The target is a MORN repeat protein from Variovorax sp. CF313.

Target sequence: MACRRGAQSIAREEHNCEWRRFLVGRHAATIRPSAARQNSAPERSLIAGTFMIDADDFDWNKAAPDFIVDLAELDDDDYGFVYRGEPFSGVAISYYGNGQVESRRPCLNGFPHGHCQWWHDNGQLSQEWTAFAGMGHGWGTTWNEDGGVVKKRLSEFGRALEWTIFDPDGAVIETGTNREDKPTLEWIEKYRRRFPNAPVV

Starting minibinder sequence: MKKPKLRVILFTKEKEINPELEEAVEIIKERVKEVIKELKIKEPAVVIEIDQGEDEIEALLIIDDIAEEYGVKVNVIYLG

Structure prediction before any mutation:
């Protein structure tokens, strides 16, 4: 794997399993009438039987609404998070079996959007980061179960700019940067043009 | 623990996969096949999942450029 030179990223792997807990329960067969598919501006894409969002048609300078649902009530239709057949806007909360909060995930139009948080089952934060239109955008932090910082990462449009990794005693064991990585800078420049009103990181 | 993934959704405003989307996807598959973890048809879109790591940035740029050339729209979602 040639992909390990700029970021020995370990902490993000812990969260992949939570995203995969979304079950795809709704699928493209929901909407059939041809007449319902033909108009609307701004159009939430009228694609056969789905409510796929075109990210270019939406103003992302809005916060996720304060509509709280249990994460188990959401589906993932491969386009994004769905609540009762529509792209989800609100705050998804998941829980451990003991009733403690496991995660808090603001979403807008089916995409993570806002301040996302996860906790260990002992009640301490395990991870947080800020999402913009489904992409990491801002600072993120990962903690171990004892409350020690494991990693801090600054991202812009999903790309790591800087990171710091700590040992259990709090000493820095790695730092890194992509601020001079040309592919990273090219992506960020393209996405700043695509989303010119995204917050400055 | 498995690597986090990113999801790239390719589509047009059409209600079905059209020839431009088909051609763009064929070129993308050839150019970035080594980083594609999964590709599936979810009419009317094509969904590509890529392991989030160190070499996906060049693949993302290639995907984005080809999509733009063929008038294909792109949503990118980082899954963690």
């Amino acid at each position: 794997m040639a992909c390990r030179r700029g970021a020995q990223s370990i902490a993000r792997e812990e969260h992949n399993c939570e995203w995969r807990r979304f079950l795809v329960g709704r699928h493209a067969a929901t909407i059939r009438p041809s007449a319902a598919r033909q108009n609307s501006a701004p159009e939430r894409s009228l694609i056969a039987g789905t409510f796929m969002i075109d990210a270019d048609d939406f103003d992302w300078n809005k916060a996720a609404p304060d509509f709280i649902v249990d994460l188990a009530e959401l589906d993932d239709d491969d386009y994004g998070f769905v609540y009762r057949g529509e792209p989800f806007s609100g705050v998804a909360i998941s829980y451990y079996g003991n009733g403690q909060v496991e995660s808090r995930r603001p979403c807008l139009n089916g995409f993570p959007h806002g301040h996302c948080q996860w906790w260990h089952d002992n009640g301490q934060l395990s991870q947080e980061w800020t999402a913009f239109a489904g992409m990491g955008h801002g600072w993120g932090t990962t903690w171990n179960e004892d409350g020690g910082v494991v990693k801090k990462r600054l991202s812009e449009f999903g790309r790591a700019l800087e990171w710091t990794i700590f040992d259990p005693d709090g000493a820095v064991i790695e730092t890194g940067t992509n601020r001079e990585d040309k592919p990273t800078l090219e992506w960020i420049e393209k996405y700043r043009r695509r989303f010119p009103n995204a917050p400055v990181v | 623990m498995k690597k986090p993934k990113l999801r790239v959704i390719l589509f047009t405003k059409e209600k079905e996969i059209n020839p431009e989307l088909e051609e763009a996807v064929e070129i993308i598959k050839e150019r970035v096949k080594e980083v594609i973890k999964e590709l599936k048809i979810k009419e009317p879109a094509v969904v590509i999942e890529i392991d989030q790591g160190e070499d996906e940035i060049e693949a993302l740029l290639i995907i984005d450029d080809i999509a733009e050339e063929y008038g294909v729209k792109v949503n990118v979602i980082y899954l963690g």

All structures and outcomes here are computed predictions, not laboratory measurements.

## Trial 1: E43P

Problem: The binder's loop residue Glu43 makes a backbone hydrogen bond to target Tyr79. What does E43P do?

Solution: It is predicted to stabilize the complex, and this design becomes the parent sequence for further edits. Pro43 keeps the bond. The binder shifts, bringing its Lys15 and Pro44 against target Met52, while its Lys13 loses its salt bridges. Proline's ring may hold the loop in a useful shape.

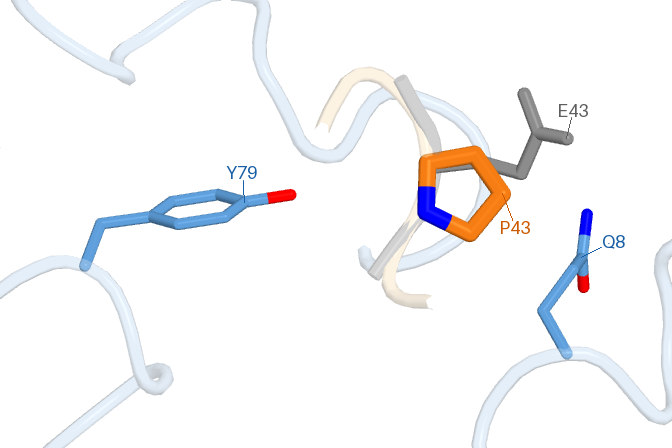
E43P near target Gln8 and Tyr79, with the old binder overlaid on the new pose (old side chain gray, new orange, target blue). Dashes in these pictures mark polar contacts in a single prediction; the text goes by what most predictions agree on, which may be fewer bonds.

## Trial 2: P19E

Problem: Pro19, in the binder's first helix, has no lasting contact with the target. Does P19E matter?

Solution: Predicted binding is about the same, so the parent sequence stays. The pose shifts, but Glu19 finds no steady partner either, which probably explains the indifference.

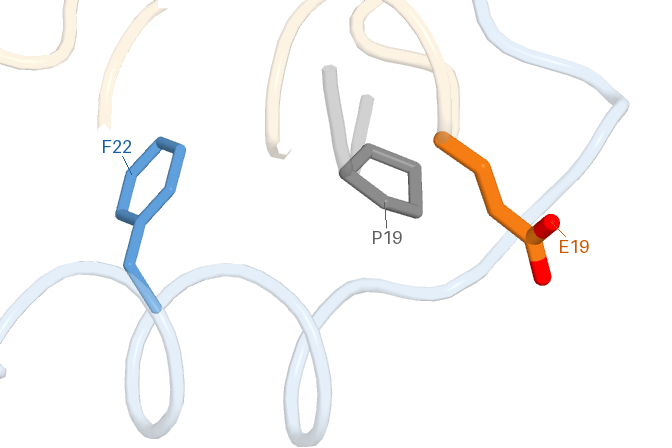
P19E, shown with target Phe22.

## Trial 3: P43A

Problem: Binder Pro43 bonds to target Tyr79 through its backbone. How does P43A fare?

Solution: It is a far poorer predicted binder and is dropped. The binder can no longer be placed reliably on the target. Alanine allows more backbone freedom and may loosen the loop, though that does not explain why the original glutamate is tolerated.

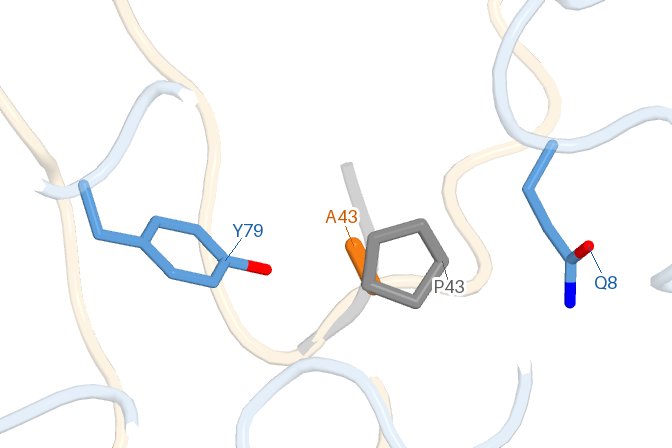
P43A overlaid on the earlier pose, near target Gln8 and Tyr79.

## Trial 4: I57Y

Problem: Ile57, in the binder's second helix, rests against target Arg159, Pro183 and Trp187. What follows from I57Y?

Solution: The edit is computed to be roughly neutral and is not kept. Tyr57 touches target Arg159 and Ala160, with a backbone hydrogen bond to the arginine. Binder Glu68 gains a salt bridge to target Lys190, while binder Glu56 loses one to target Arg159. Such trades may cancel out.

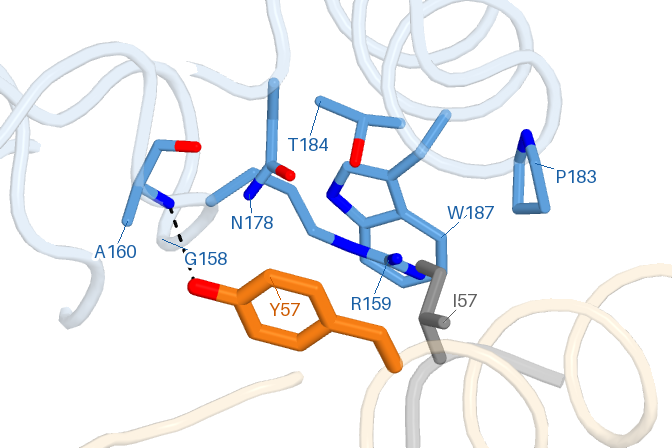
I57Y among target Arg159, Ala160, Pro183 and Trp187.

## Trial 5: P19M and P43Y

Problem: The binder's helical Pro19 has no steady partner, while its loop residue Pro43 bonds to target Tyr79. What happens with P19M and P43Y?

Solution: The pair underperforms badly in silico, leaves the binding arrangement uncertain, and is discarded. Neither edit is isolated, but the earlier trials at these positions make losing Pro43 the likelier cause.

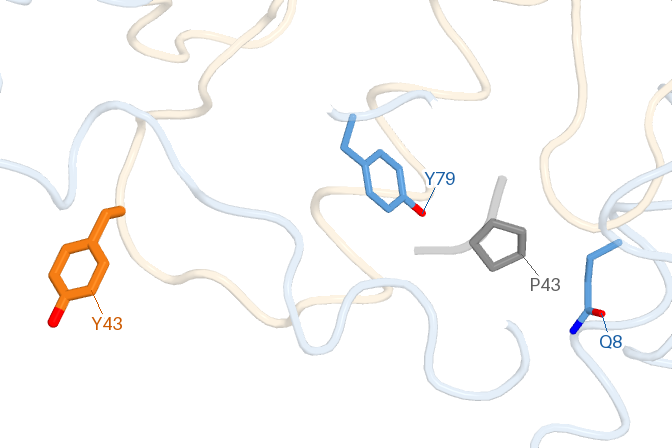
P43Y overlaid on the earlier pose, near target Gln8 and Tyr79.

## Trial 6: F11V

Problem: Phe11, on the binder's first strand, lies against target Met52 and Asp54. How does F11V affect the complex?

Solution: It is predicted to destabilize it greatly and is rejected. Val11 touches target Ile53 instead, and binder Lys15 and Pro44 also leave target Met52. Valine is probably too short to cover the methionine as the aromatic ring does.

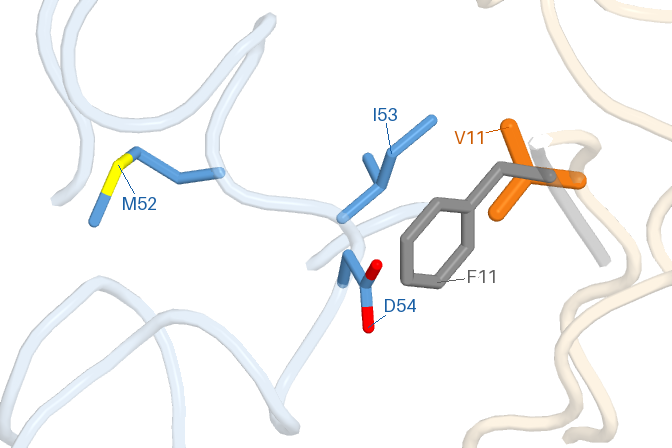
F11V beside target Met52, Ile53 and Asp54.

## Trial 7: K42R and G80F

Problem: Lys42, on the binder's second strand, forms a salt bridge with target Asp78 and contacts target Tyr79. The binder's terminal Gly80 only grazes target Trp129. What do K42R and G80F do together?

Solution: The variant is predicted to bind more tightly and becomes the parent sequence. Arg42 keeps lysine's contacts and adds a hydrogen bond to the backbone of target Asp77. Phe80 settles against target Trp118 and makes a backbone hydrogen bond to target Arg105. Arginine's extra hydrogen bond donors and phenylalanine's broad surface could both help, but their contributions cannot be separated.

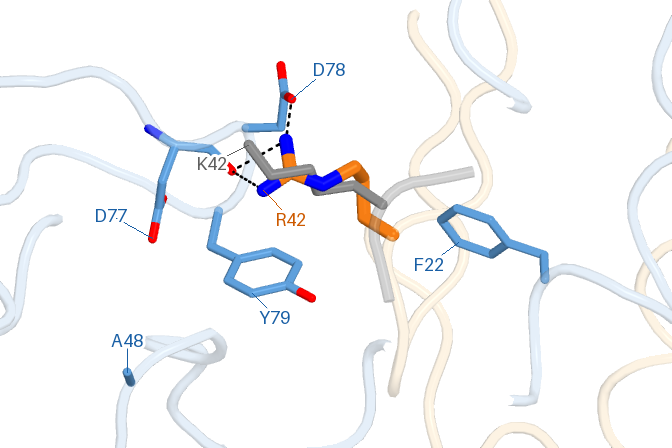
K42R beside target Asp77, Asp78 and Tyr79.

## Trial 8: N75I

Problem: Asn75, on the binder's fourth strand, hydrogen bonds to the target backbone at Ile53 and Ala55 and touches target Phe111. What comes of N75I?

Solution: It is computed to be highly unfavorable and is dropped. Ile75 still touches Phe111, but its hydrocarbon side chain cannot form hydrogen bonds. Leaving those target backbone groups without their partner is the likely cost.

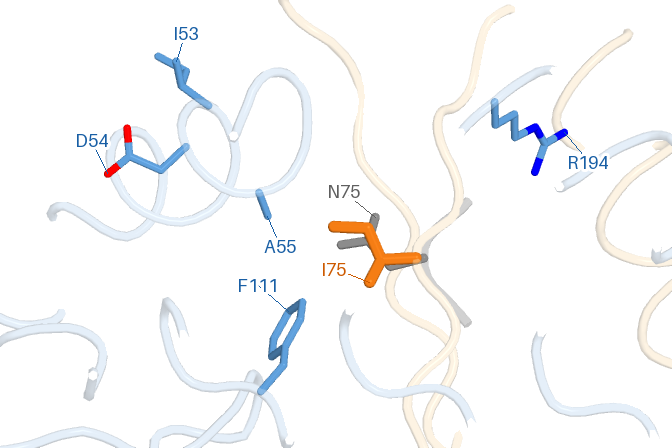
N75I among target Ile53, Ala55 and Phe111.

## Trial 9: K13Q

Problem: In the parent sequence, loop residue Lys13 again forms salt bridges with target Asp54 and Asp57. What does K13Q change?

Solution: Predicted binding hardly moves, and lysine stays. Gln13 merely brushes target Ala48 and Asp54. The salt bridges seem to add little, perhaps because water competes for these charges.

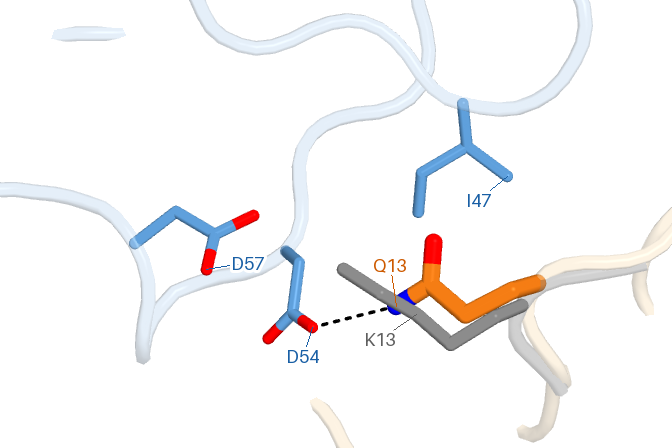
K13Q near target Ile47, Asp54 and Asp57.

## Trial 10: P44V and L79K

Problem: The binder's loop residue Pro44 skims target Met52 and Tyr79, while Leu79, on its fourth strand, sits against target Phe81 and Pro112. How do P44V and L79K fare?

Solution: The variant is predicted to bind far more weakly and is set aside. No reliable pose emerges, so contacts cannot explain the result. A looser loop, a charge facing a nonpolar patch, or both could be responsible.

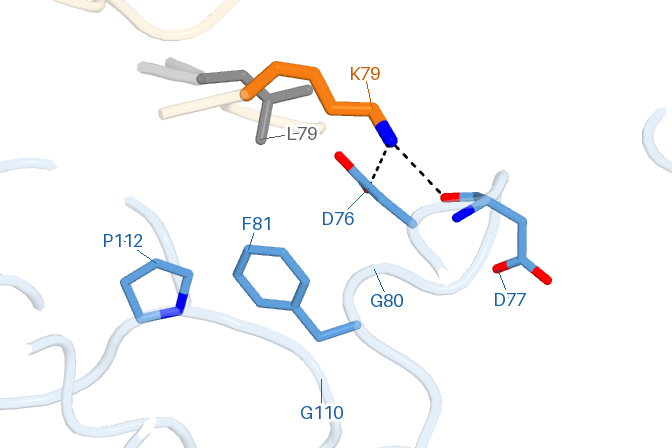
L79K, shown with target Phe81 and Pro112.

## Trial 11: E16K and F80G

Problem: The binder's loop residue Glu16 has no steady target contact, while its terminal Phe80 engages target Trp118 and Arg105. What is the effect of E16K with F80G?

Solution: The pair underperforms in silico and is not kept. Lys16 finds no partner, Gly80 only grazes target Trp129, and binder Leu79 leaves target Phe81 and Pro112. This suggests that Phe80 anchors the chain's end, although the charge reversal at position 16 may also contribute.

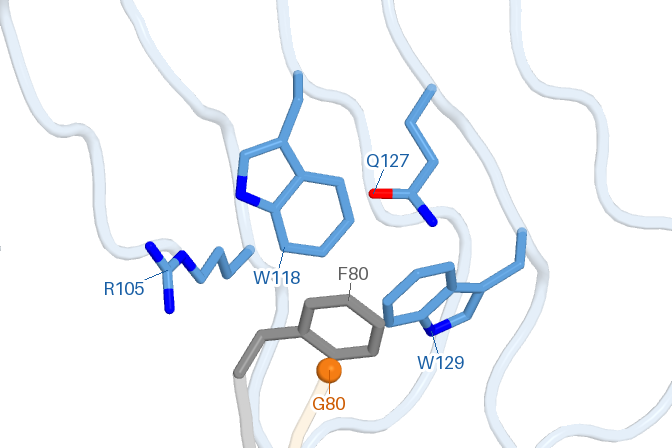
F80G near target Arg105, Trp118 and Trp129.

## Trial 12: L39K and Y78F

Problem: Leu39, on the binder's second strand, has no lasting target contact. Tyr78, on its fourth, pairs backbones with target Gly134, rests on target Met135 and hydrogen bonds to target Gly158 and Arg159. What do L39K and Y78F bring?

Solution: They are predicted to destabilize the complex severely and are discarded. Lys39 gains no partner. Phe78 retains the packing and backbone pairing but loses the other hydrogen bonds, and binder Leu79 loses its packing. The missing hydroxyl is a plausible cause, though Lys39 could also disturb the binder's fold.

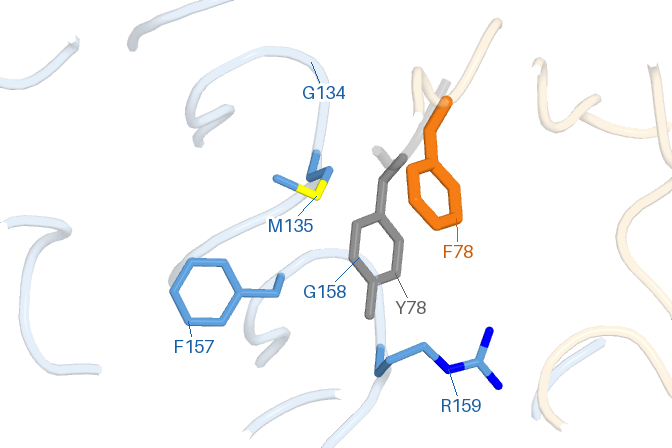
Y78F among target Gly134, Met135, Gly158 and Arg159.

## Trial 13: I41F

Problem: Ile41, on the binder's second strand, leans on target Trp19. Does I41F make a difference?

Solution: The variant performs about equally in silico, so the parent sequence stands. Phe41 makes no steady target contact, suggesting that this touch on Trp19 is dispensable.

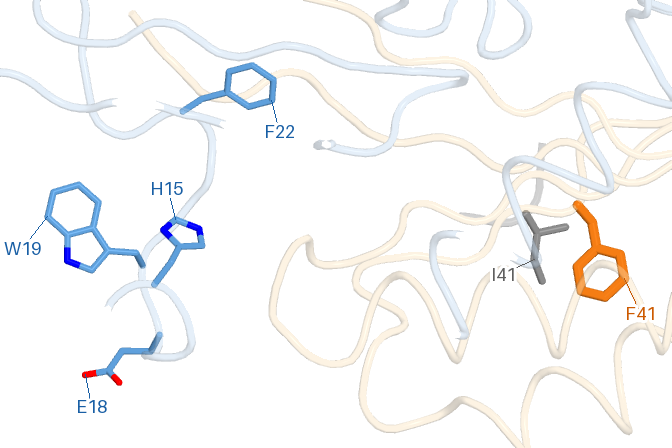
I41F, shown with target Trp19 and Phe22.

## Trial 14: D65L

Problem: Asp65, in the binder's second helix, forms a salt bridge with target Lys190 but sits near the like charge of target Glu186. How does D65L play out?

Solution: It gives a much poorer predicted binder and is rejected. Leu65 finds no steady partner, and the pose shifts. The lost attraction may outweigh the relieved repulsion, but binder Glu68 now pairs with target Lys190, so the contacts explain the drop only partly.

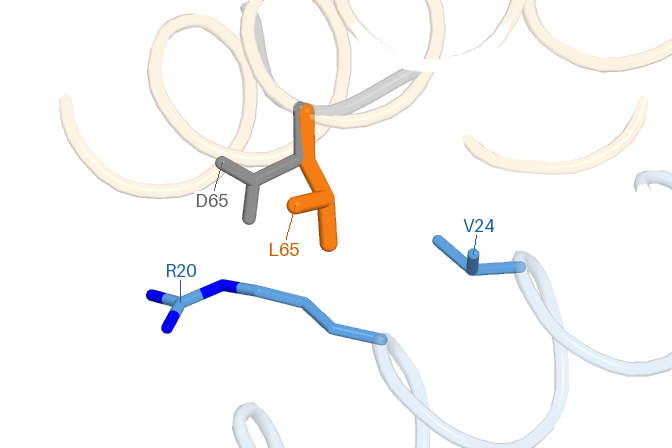
D65L with target Arg20 and Val24, the old binder overlaid on the new pose.

## Trial 15: K15Y and E22L

Problem: The binder's loop residue Lys15 now lacks a steady partner, while Glu22, in its first helix, touches target Trp19. What results from K15Y and E22L?

Solution: Predicted binding is essentially unchanged, and neither edit is kept. Tyr15 reaches target Met52, while Leu22 lets go of target Trp19. The changes may offset each other, or both may be minor.

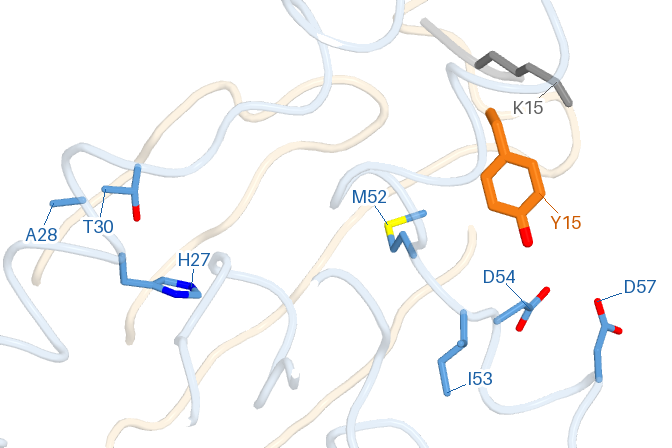
K15Y near target Met52, Ile53 and Asp54.

## The final design

The best design carries K42R, E43P and G80F. It is a far better predicted binder than the starting design, and its interface is modelled with confidence.

Final sequence: MKKPKLRVILFTKEKEINPELEEAVEIIKERVKEVIKELKIRPPAVVIEIDQGEDEIEALLIIDDIAEEYGVKVNVIYLF

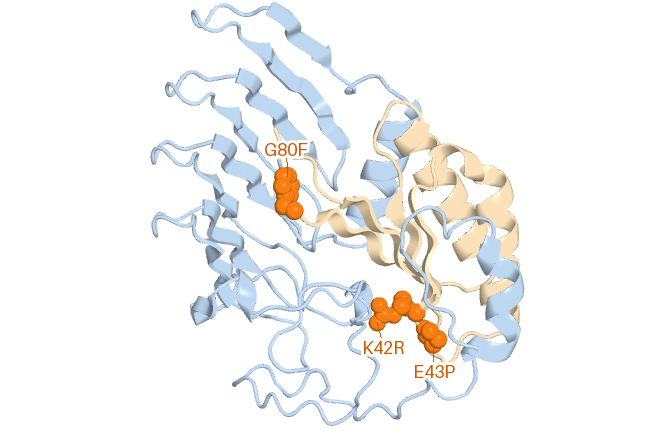
The final complex, with the target pale blue, the binder pale orange and side chains that differ from the start as orange spheres.

## What this target wants

The predictions favor a fourth binder strand that mixes hydrogen bonding with nonpolar packing. The clearest case is an amide at position 75 to meet the target backbone. Paired edits suggest, less firmly, tyrosine at 78 for target Gly158 and Arg159, leucine at 79 for target Phe81 and Pro112, and an aromatic ring at 80 for target Trp118.

Elsewhere on the binder, they favor a large aromatic side chain at 11 against target Met52, proline at 43 beside target Tyr79, and an acid at 65 facing target Lys190. A positive charge at 42, possibly best as arginine, complements target Asp78. Binder positions 13, 41 and 57 tolerate the edits tried, as do 15 and 22 together, and 19 accepts glutamate.

The predictions argue against replacing the binder's Pro43, shrinking its Phe11, or trading its polar Asp65 or Asn75 for hydrocarbon side chains.